User: A proline sits in a helix of the transcriptional regulator WhiB, with nonpolar and acidic side chains nearby. How does this 90-residue minibinder meet that site?

Target, possibly one domain of the protein: MEGWRASAACRNVDPDLFFPVGNGAPALIQAEEAKEICLRCPVREACLDWAMDDARQVTGVWGGLREDERRALKRRLKRRAVGSDRSGGAAAGDRSP

Starting binder: LSYFERLHREGARRFREAQRVAERAEASRRNLRHLKIIGRALVRLGREYRRGGGTASPELIKLLEDSFRELMEFLRELQEQEEELRRRRQ

The two are predicted to dock like this:
């Protein structure tokens, strides 16, 4: 378990908030509420890095991004990596939100 | 009452109806989560309306209309599940 999880702002929040169901307006509205919590999280970057690991195919809002936004971010980072040599660090772990 | 206020109050009323139907239909965990998401959206939309001083942007109105449409579609589905459950137990 990564140590950053102990400091996460979402620890005392209903975990269902971070896993909206459906693709309609209610799900998008809920995801925005979850993002607001993540934006105030002291360990947001560690959380996002954990969720961005390709070995993890997590759903829901992690580190302030919806699943579709993380997929888009991965595509952008892949394009930049092809255009330049790049290294980055990400914390690893197995905690779900 | 403004258009937003009228629709939001109707949404709240229909949401409470959906809760009762979901109980009678013995709705699945997934369906109960879906209902919870709709309820949260309605609460959030009301909060945003009040933050705007009782005025609603066209975007806020669209979100309410879309959320209400989703609620009504889901309520119909729950009612169909309730009817099916009742038939199977007769």
């Amino acid at each position: 378990m990564e140590g950053w999880r102990a400091s996460a702002a979402c620890r005392n929040v209903d975990p269902d908030l971070f896993f909206p169901v459906g693709n309609g307006a209610p799900a998008l509205i809920q995801a925005e509420e979850a993002k607001e919590i993540c934006l105030r999280c002291p360990v947001r970057e560690a959380c996002l890095d954990w969720a961005m690991d390709d070995a993890r195919q997590v759903t829901g809002v992690w580190g302030g991004l919806r699943e579709d936004e993380r997929r888009a971010l991965k595509r952008r980072l892949k394009r930049r990596a092809v255009g330049s040599d790049r290294s980055g660090g990400a914390a690893a772990g197995d905690r779900s939100p | 009452l403004s258009y937003f206020e009228r629709l939001h109050r109707e949404g709240a009323r229909r949401f409470r109806e959906a809760q009762r139907v979901a109980e009678r239909a013995e709705a699945s965990r997934r369906n109960l989560r879906h209902l919870k998401i709709i309820g949260r959206a309605l609460v959030r939309l009301g909060r945003e309306y009040r933050r705007g001083g009782g005025t609603a942007s066209p975007e806020l109105i669209k979100l309410l209309e879309d959320s209400f449409r989703e609620l009504m579609e889901f309520l119909r589905e729950l009612q169909e599940q309730e009817e099916e459950l009742r038939r199977r137990r007769q």

Reply: Every structure and binding effect here is a prediction, and nothing is measured. The proline is target P26, surrounded by I37, I38 and A41 from binder helix 2 and S67 and E70 from helix 3. Binder L45 and L63 lie against target I29, while binder R33, K36, R40 and R44 form salt bridges among the target's acidic D14, D16 and E36. Each variant is built on the best design so far, the incumbent, and compared with it.

User: What does S67T do in binder helix 3?

Reply: Predicted binding stays about the same. Threonine keeps the hydroxyl, adds a methyl group and rests against target P26 as serine does. The starting design remains the incumbent.

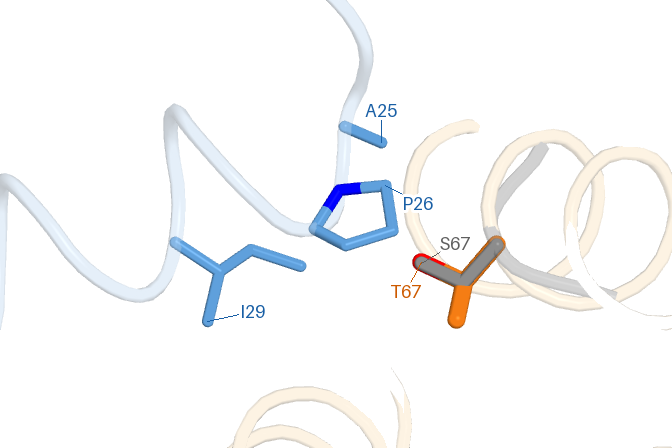
Binder S67T, with the old side chain gray, the new one orange, and target A25, P26 and I29 blue. Here and below, any dashes link polar atoms that lie close in one sampled model; a bond that most other predictions lack is treated as absent in the text.

User: And S67A?

Reply: It is predicted to weaken binding, so serine stays. Serine touches target P26, whereas the alanine variant cannot be placed reliably. Since threonine is tolerated, the hydroxyl may matter.

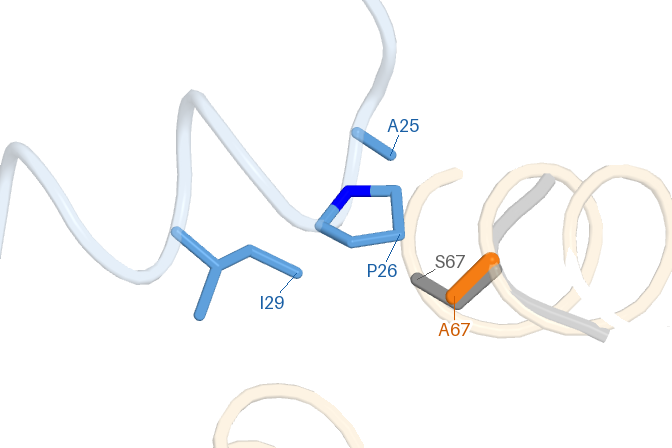
Binder S67A beside target A25, P26 and I29.

User: What about Y49F together with S67T?

Reply: The modelled interaction is essentially unchanged, and neither substitution is kept. Binder position 49, in helix 2, makes no lasting target contact with either ring, and T67 again meets target P26.

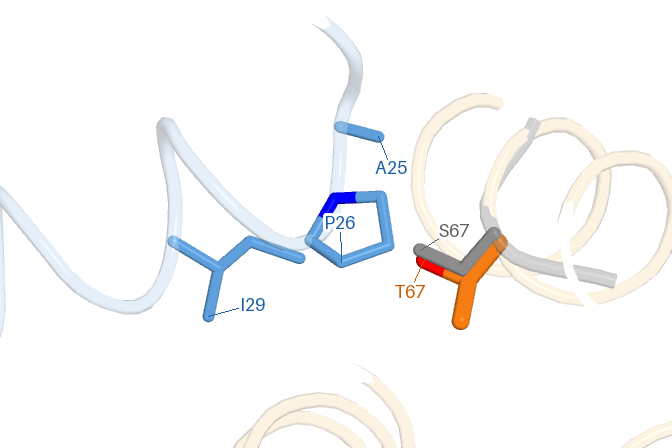
Binder S67T near target A25, P26 and I29.

User: How does R44N fare in helix 2?

Reply: This variant is predicted to bind far worse and is dropped. Arginine lies along target I29 and pairs with target E36. No dependable pose emerges with asparagine, which is neutral and probably too short to do either job.

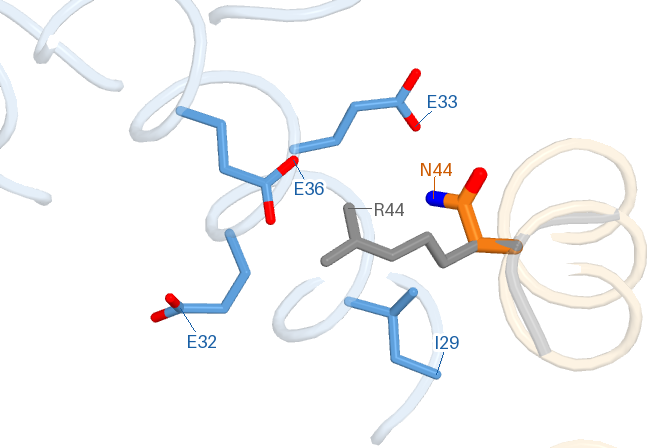
Binder R44N, overlaid on the incumbent's pose, with target I29, E32, E33 and E36.

User: What happens with D66T in helix 3?

Reply: The modelled interaction gets much weaker, so the incumbent stands. Aspartate only grazes target A25, and the threonine variant's placement is uncertain. The contacts do not explain so large a loss.

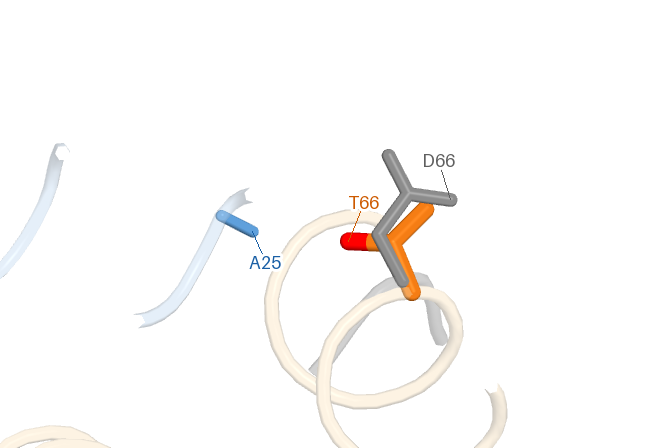
Binder D66T beside target A25.

User: And S67W?

Reply: Tryptophan is predicted to weaken binding and is set aside. The variant has no trustworthy pose, but a bulky ring may not fit where serine meets target P26.

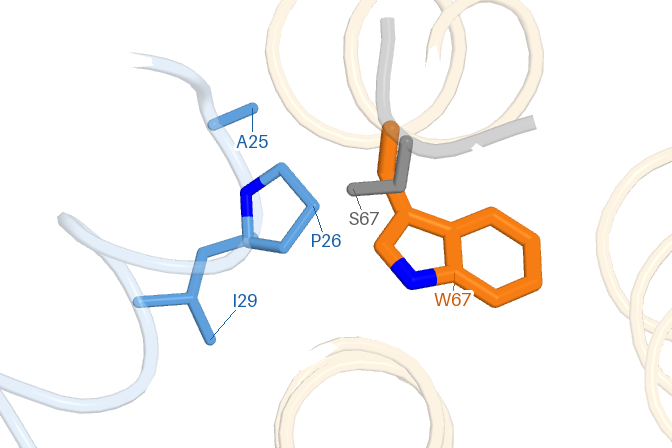
Binder S67W with target A25, P26 and I29.

User: What do I37L and R40I do together in helix 2?

Reply: Predicted binding becomes far weaker, and both are discarded. In the incumbent, I37 nestles among target P20, V21, P26 and Q30, while R40 pairs with target D14 and leans on L17. How the variant sits is unclear. Altered branching at 37, lost charge at 40, or both could be responsible.

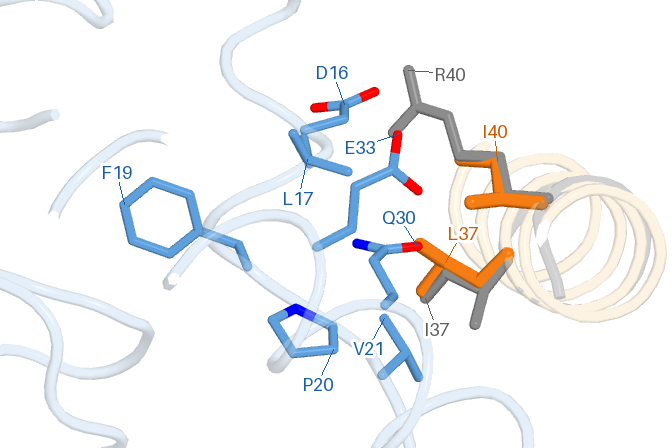
Binder I37L and R40I, overlaid on the incumbent's pose, with target D16, L17, P20, V21 and Q30 among the residues drawn.

User: How about I37V with D66Y?

Reply: The pair is predicted to strengthen binding greatly, and this variant becomes the incumbent. The smaller valine keeps isoleucine's contacts with target P20, V21, P26 and Q30, and tyrosine, like aspartate, only brushes target A25. Elsewhere, binder R30 and H34 now reach target V21, while binder K36 loses its salt bridge to target D16.

A smaller side chain may let helix 2 settle against the target's loop, and removing a negative charge may suit this acidic site. Neither substitution appears alone, so neither can take the credit.

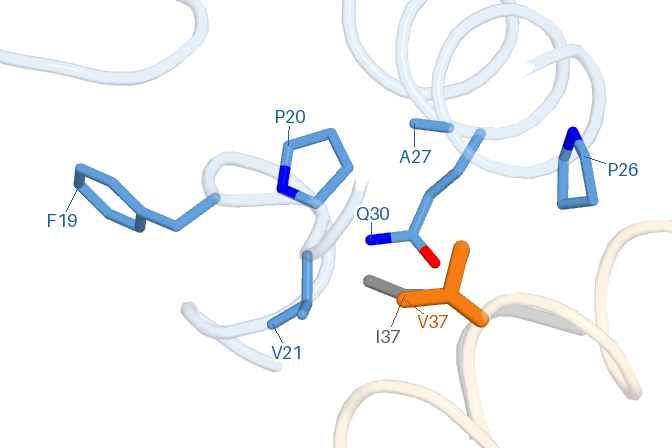
Binder I37V amid target F19, P20, V21, P26, A27 and Q30.

User: What does S67T do on this incumbent?

Reply: It leaves predicted binding about level and is not adopted. Either side chain touches target P26, and an added contact between binder R40 and target Q30 brings no evident benefit.

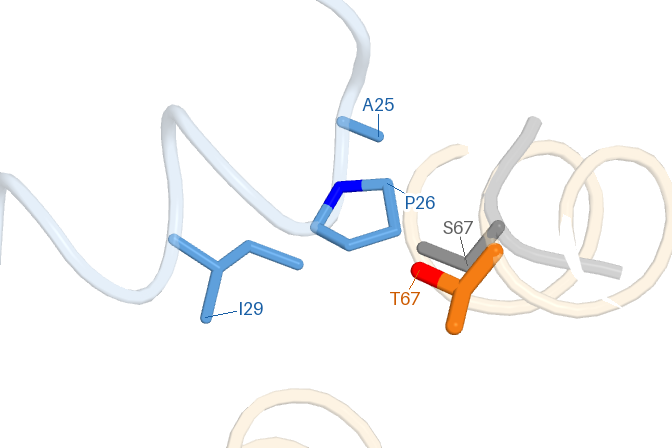
Binder S67T alongside target A25, P26 and I29.

User: And R40S?

Reply: The variant is predicted to bind much worse, so arginine stays. Its salt bridge to target D14 and its packing against L17 both vanish, as serine finds no stable partner. This suggests the position needs reach, positive charge or both.

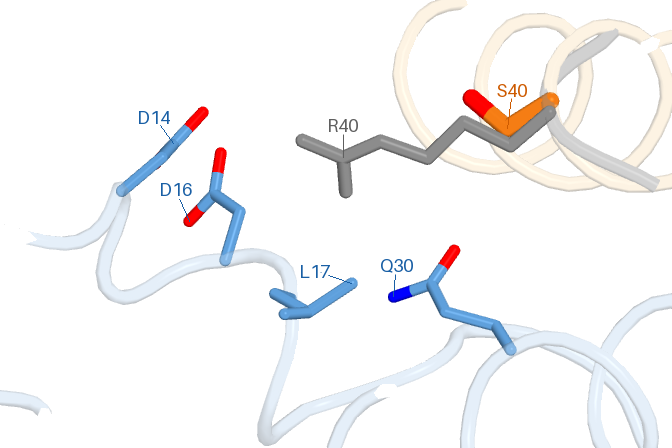
Binder R40S with target D14, D16, L17 and Q30.

User: What about K36L, a helical turn away?

Reply: The modelled interaction gets far weaker, and leucine is rejected. Lysine forms a salt bridge with target D14. The variant cannot be positioned with confidence, but leucine has no charge to offer that aspartate, which is a likely cause.

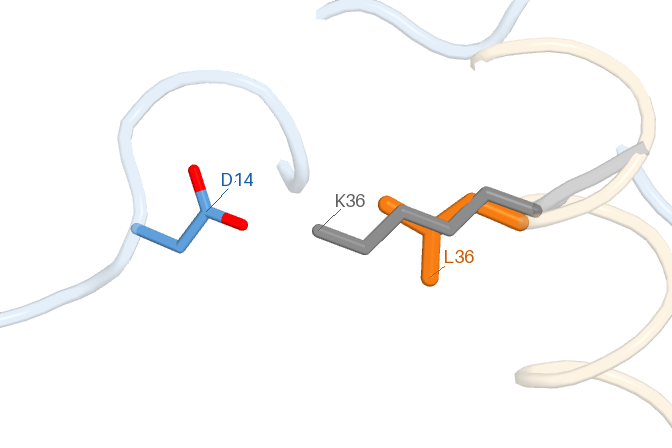
Binder K36L beside target D14.

User: How does V37T fare?

Reply: It is predicted to strengthen binding and joins Y66 in a new incumbent. Valine offers only packing, against target P20, V21, P26 and Q30. Threonine gives up P20 but lies against P26, A27 and Q30, and hydrogen-bonds to Q30 and the backbone of V21. It has nearly valine's shape, so the gain plausibly comes from its hydroxyl satisfying polar groups in this pocket.

Nearby, the salt bridge to target D16 passes from binder R33 to K36, and binder R40 gains contact with target Q30.

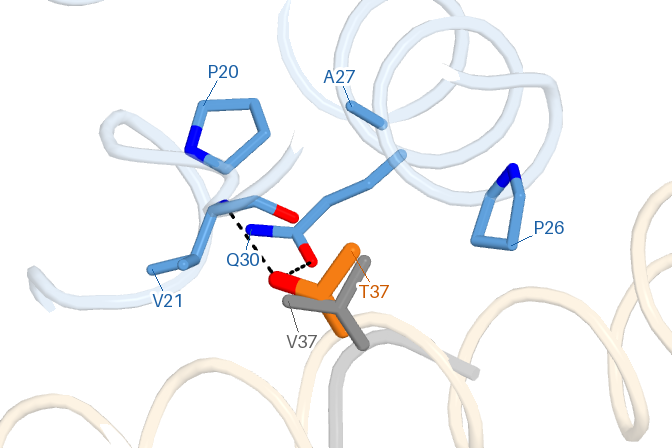
Binder V37T amid target P20, V21, P26, A27 and Q30.

User: What happens with R40K plus E70R?

Reply: Together they are predicted to weaken binding sharply, and neither is kept. Binder R40 pairs with target D14 and touches L17 and Q30, while binder E70, in helix 3, rests on target P26. The variant's arrangement is unresolved. Lysine keeps the charge but lacks arginine's broad hydrogen-bonding tip, and E70R reverses a charge, so either could be costly.

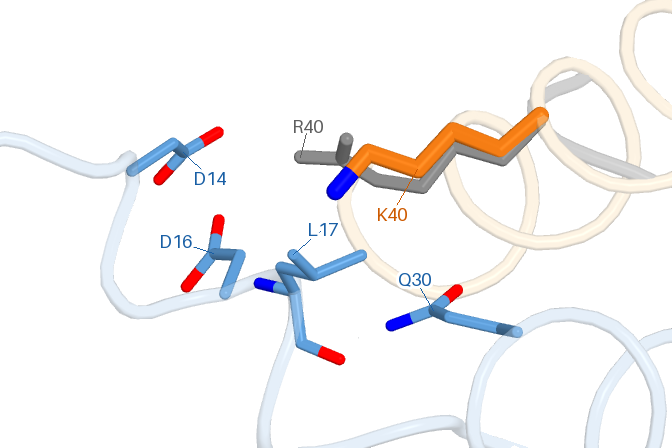
Binder R40K, overlaid on the incumbent's pose, with target D14, D16, L17 and Q30.

User: And L45E in helix 2?

Reply: This variant is predicted to bind worse, so leucine stays. Leucine covers target I29, whereas glutamate holds no consistent contact, probably because a charge suits that nonpolar surface poorly.

The interface also shifts. Binder I38 leaves target P26, and binder R33 loses target V21 and trades its hydrogen bond to the F19 backbone for packing against F19. Binder R44 gains a salt bridge to target E33 and binder Y66 meets target G24, apparently without making up the loss.

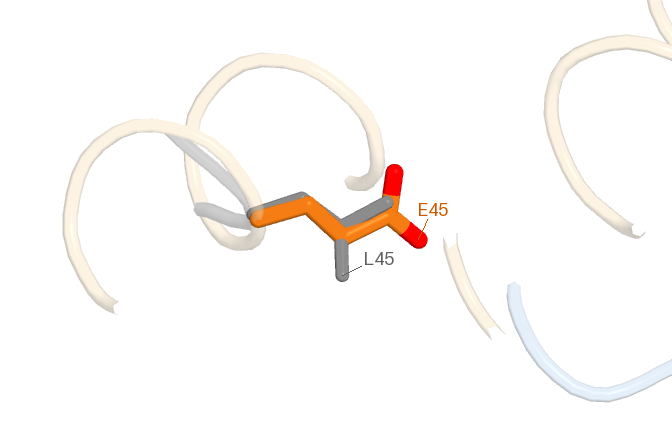
Binder L45E, with the old binder overlaid on the new pose and no target residue near enough to draw.

User: What does K36E do?

Reply: The modelled interaction becomes much weaker, and the incumbent stands. Lysine bridges target D14 and D16. No reliable pose is available for glutamate, but it would be expected to repel both. Together with K36L, this points to a need for positive charge.

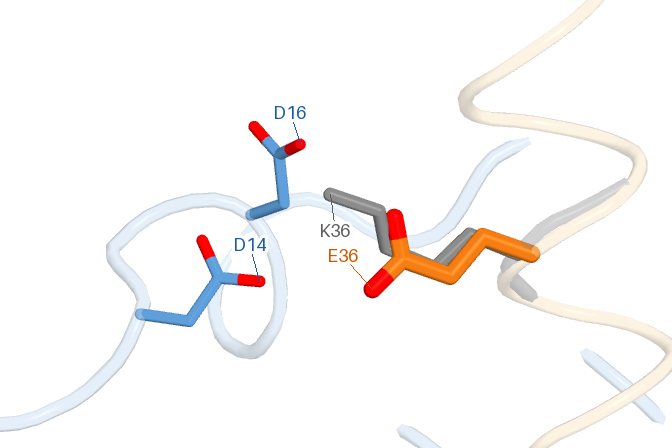
Binder K36E, overlaid on the incumbent's pose, with target D14 and D16.

User: How about R47M in helix 2?

Reply: Predicted binding hardly moves, and the substitution is not retained. Arginine only skims target E33, and methionine makes no persistent contact, so this position seems peripheral.

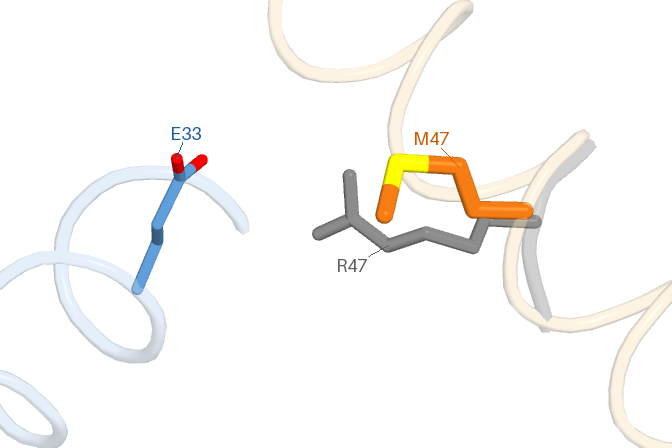
Binder R47M near target E33.

User: Which design is best overall, and what does this target want?

Reply: The best carries I37T and D66Y relative to the start. It is predicted to bind far better, with a confidently modelled interface.

Its sequence: LSYFERLHREGARRFREAQRVAERAEASRRNLRHLKTIGRALVRLGREYRRGGGTASPELIKLLEYSFRELMEFLRELQEQEEELRRRRQ

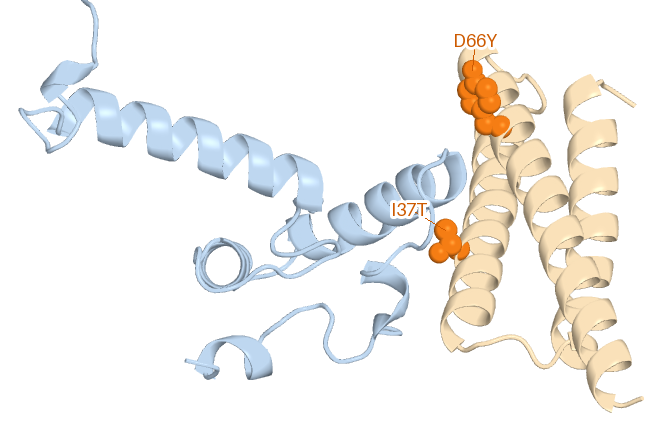
The whole final complex, with the target pale blue, the binder pale orange and side chains that differ from the start as orange spheres.

The predictions favor an interface carried mainly by binder helix 2, with long, positive side chains facing the target's acids: K36 at D14 and D16, R40 at D14, and R44 at E36. At binder position 37 they favor threonine, small and branched, which packs against target P26 while hydrogen-bonding to Q30 and the V21 backbone.

They also favor nonpolar leucine at binder position 45, against target I29, and serine or threonine at 67, against target P26. Binder Y66 belongs to the best design, though its own contribution is unknown, and positions 47 and 49 appear tolerant of the substitutions tried.

On the binder, the predictions argue against removing or reversing the charge at 36, short neutral side chains at 40 or 44, an acid at 45, threonine at 66, and alanine or tryptophan at 67.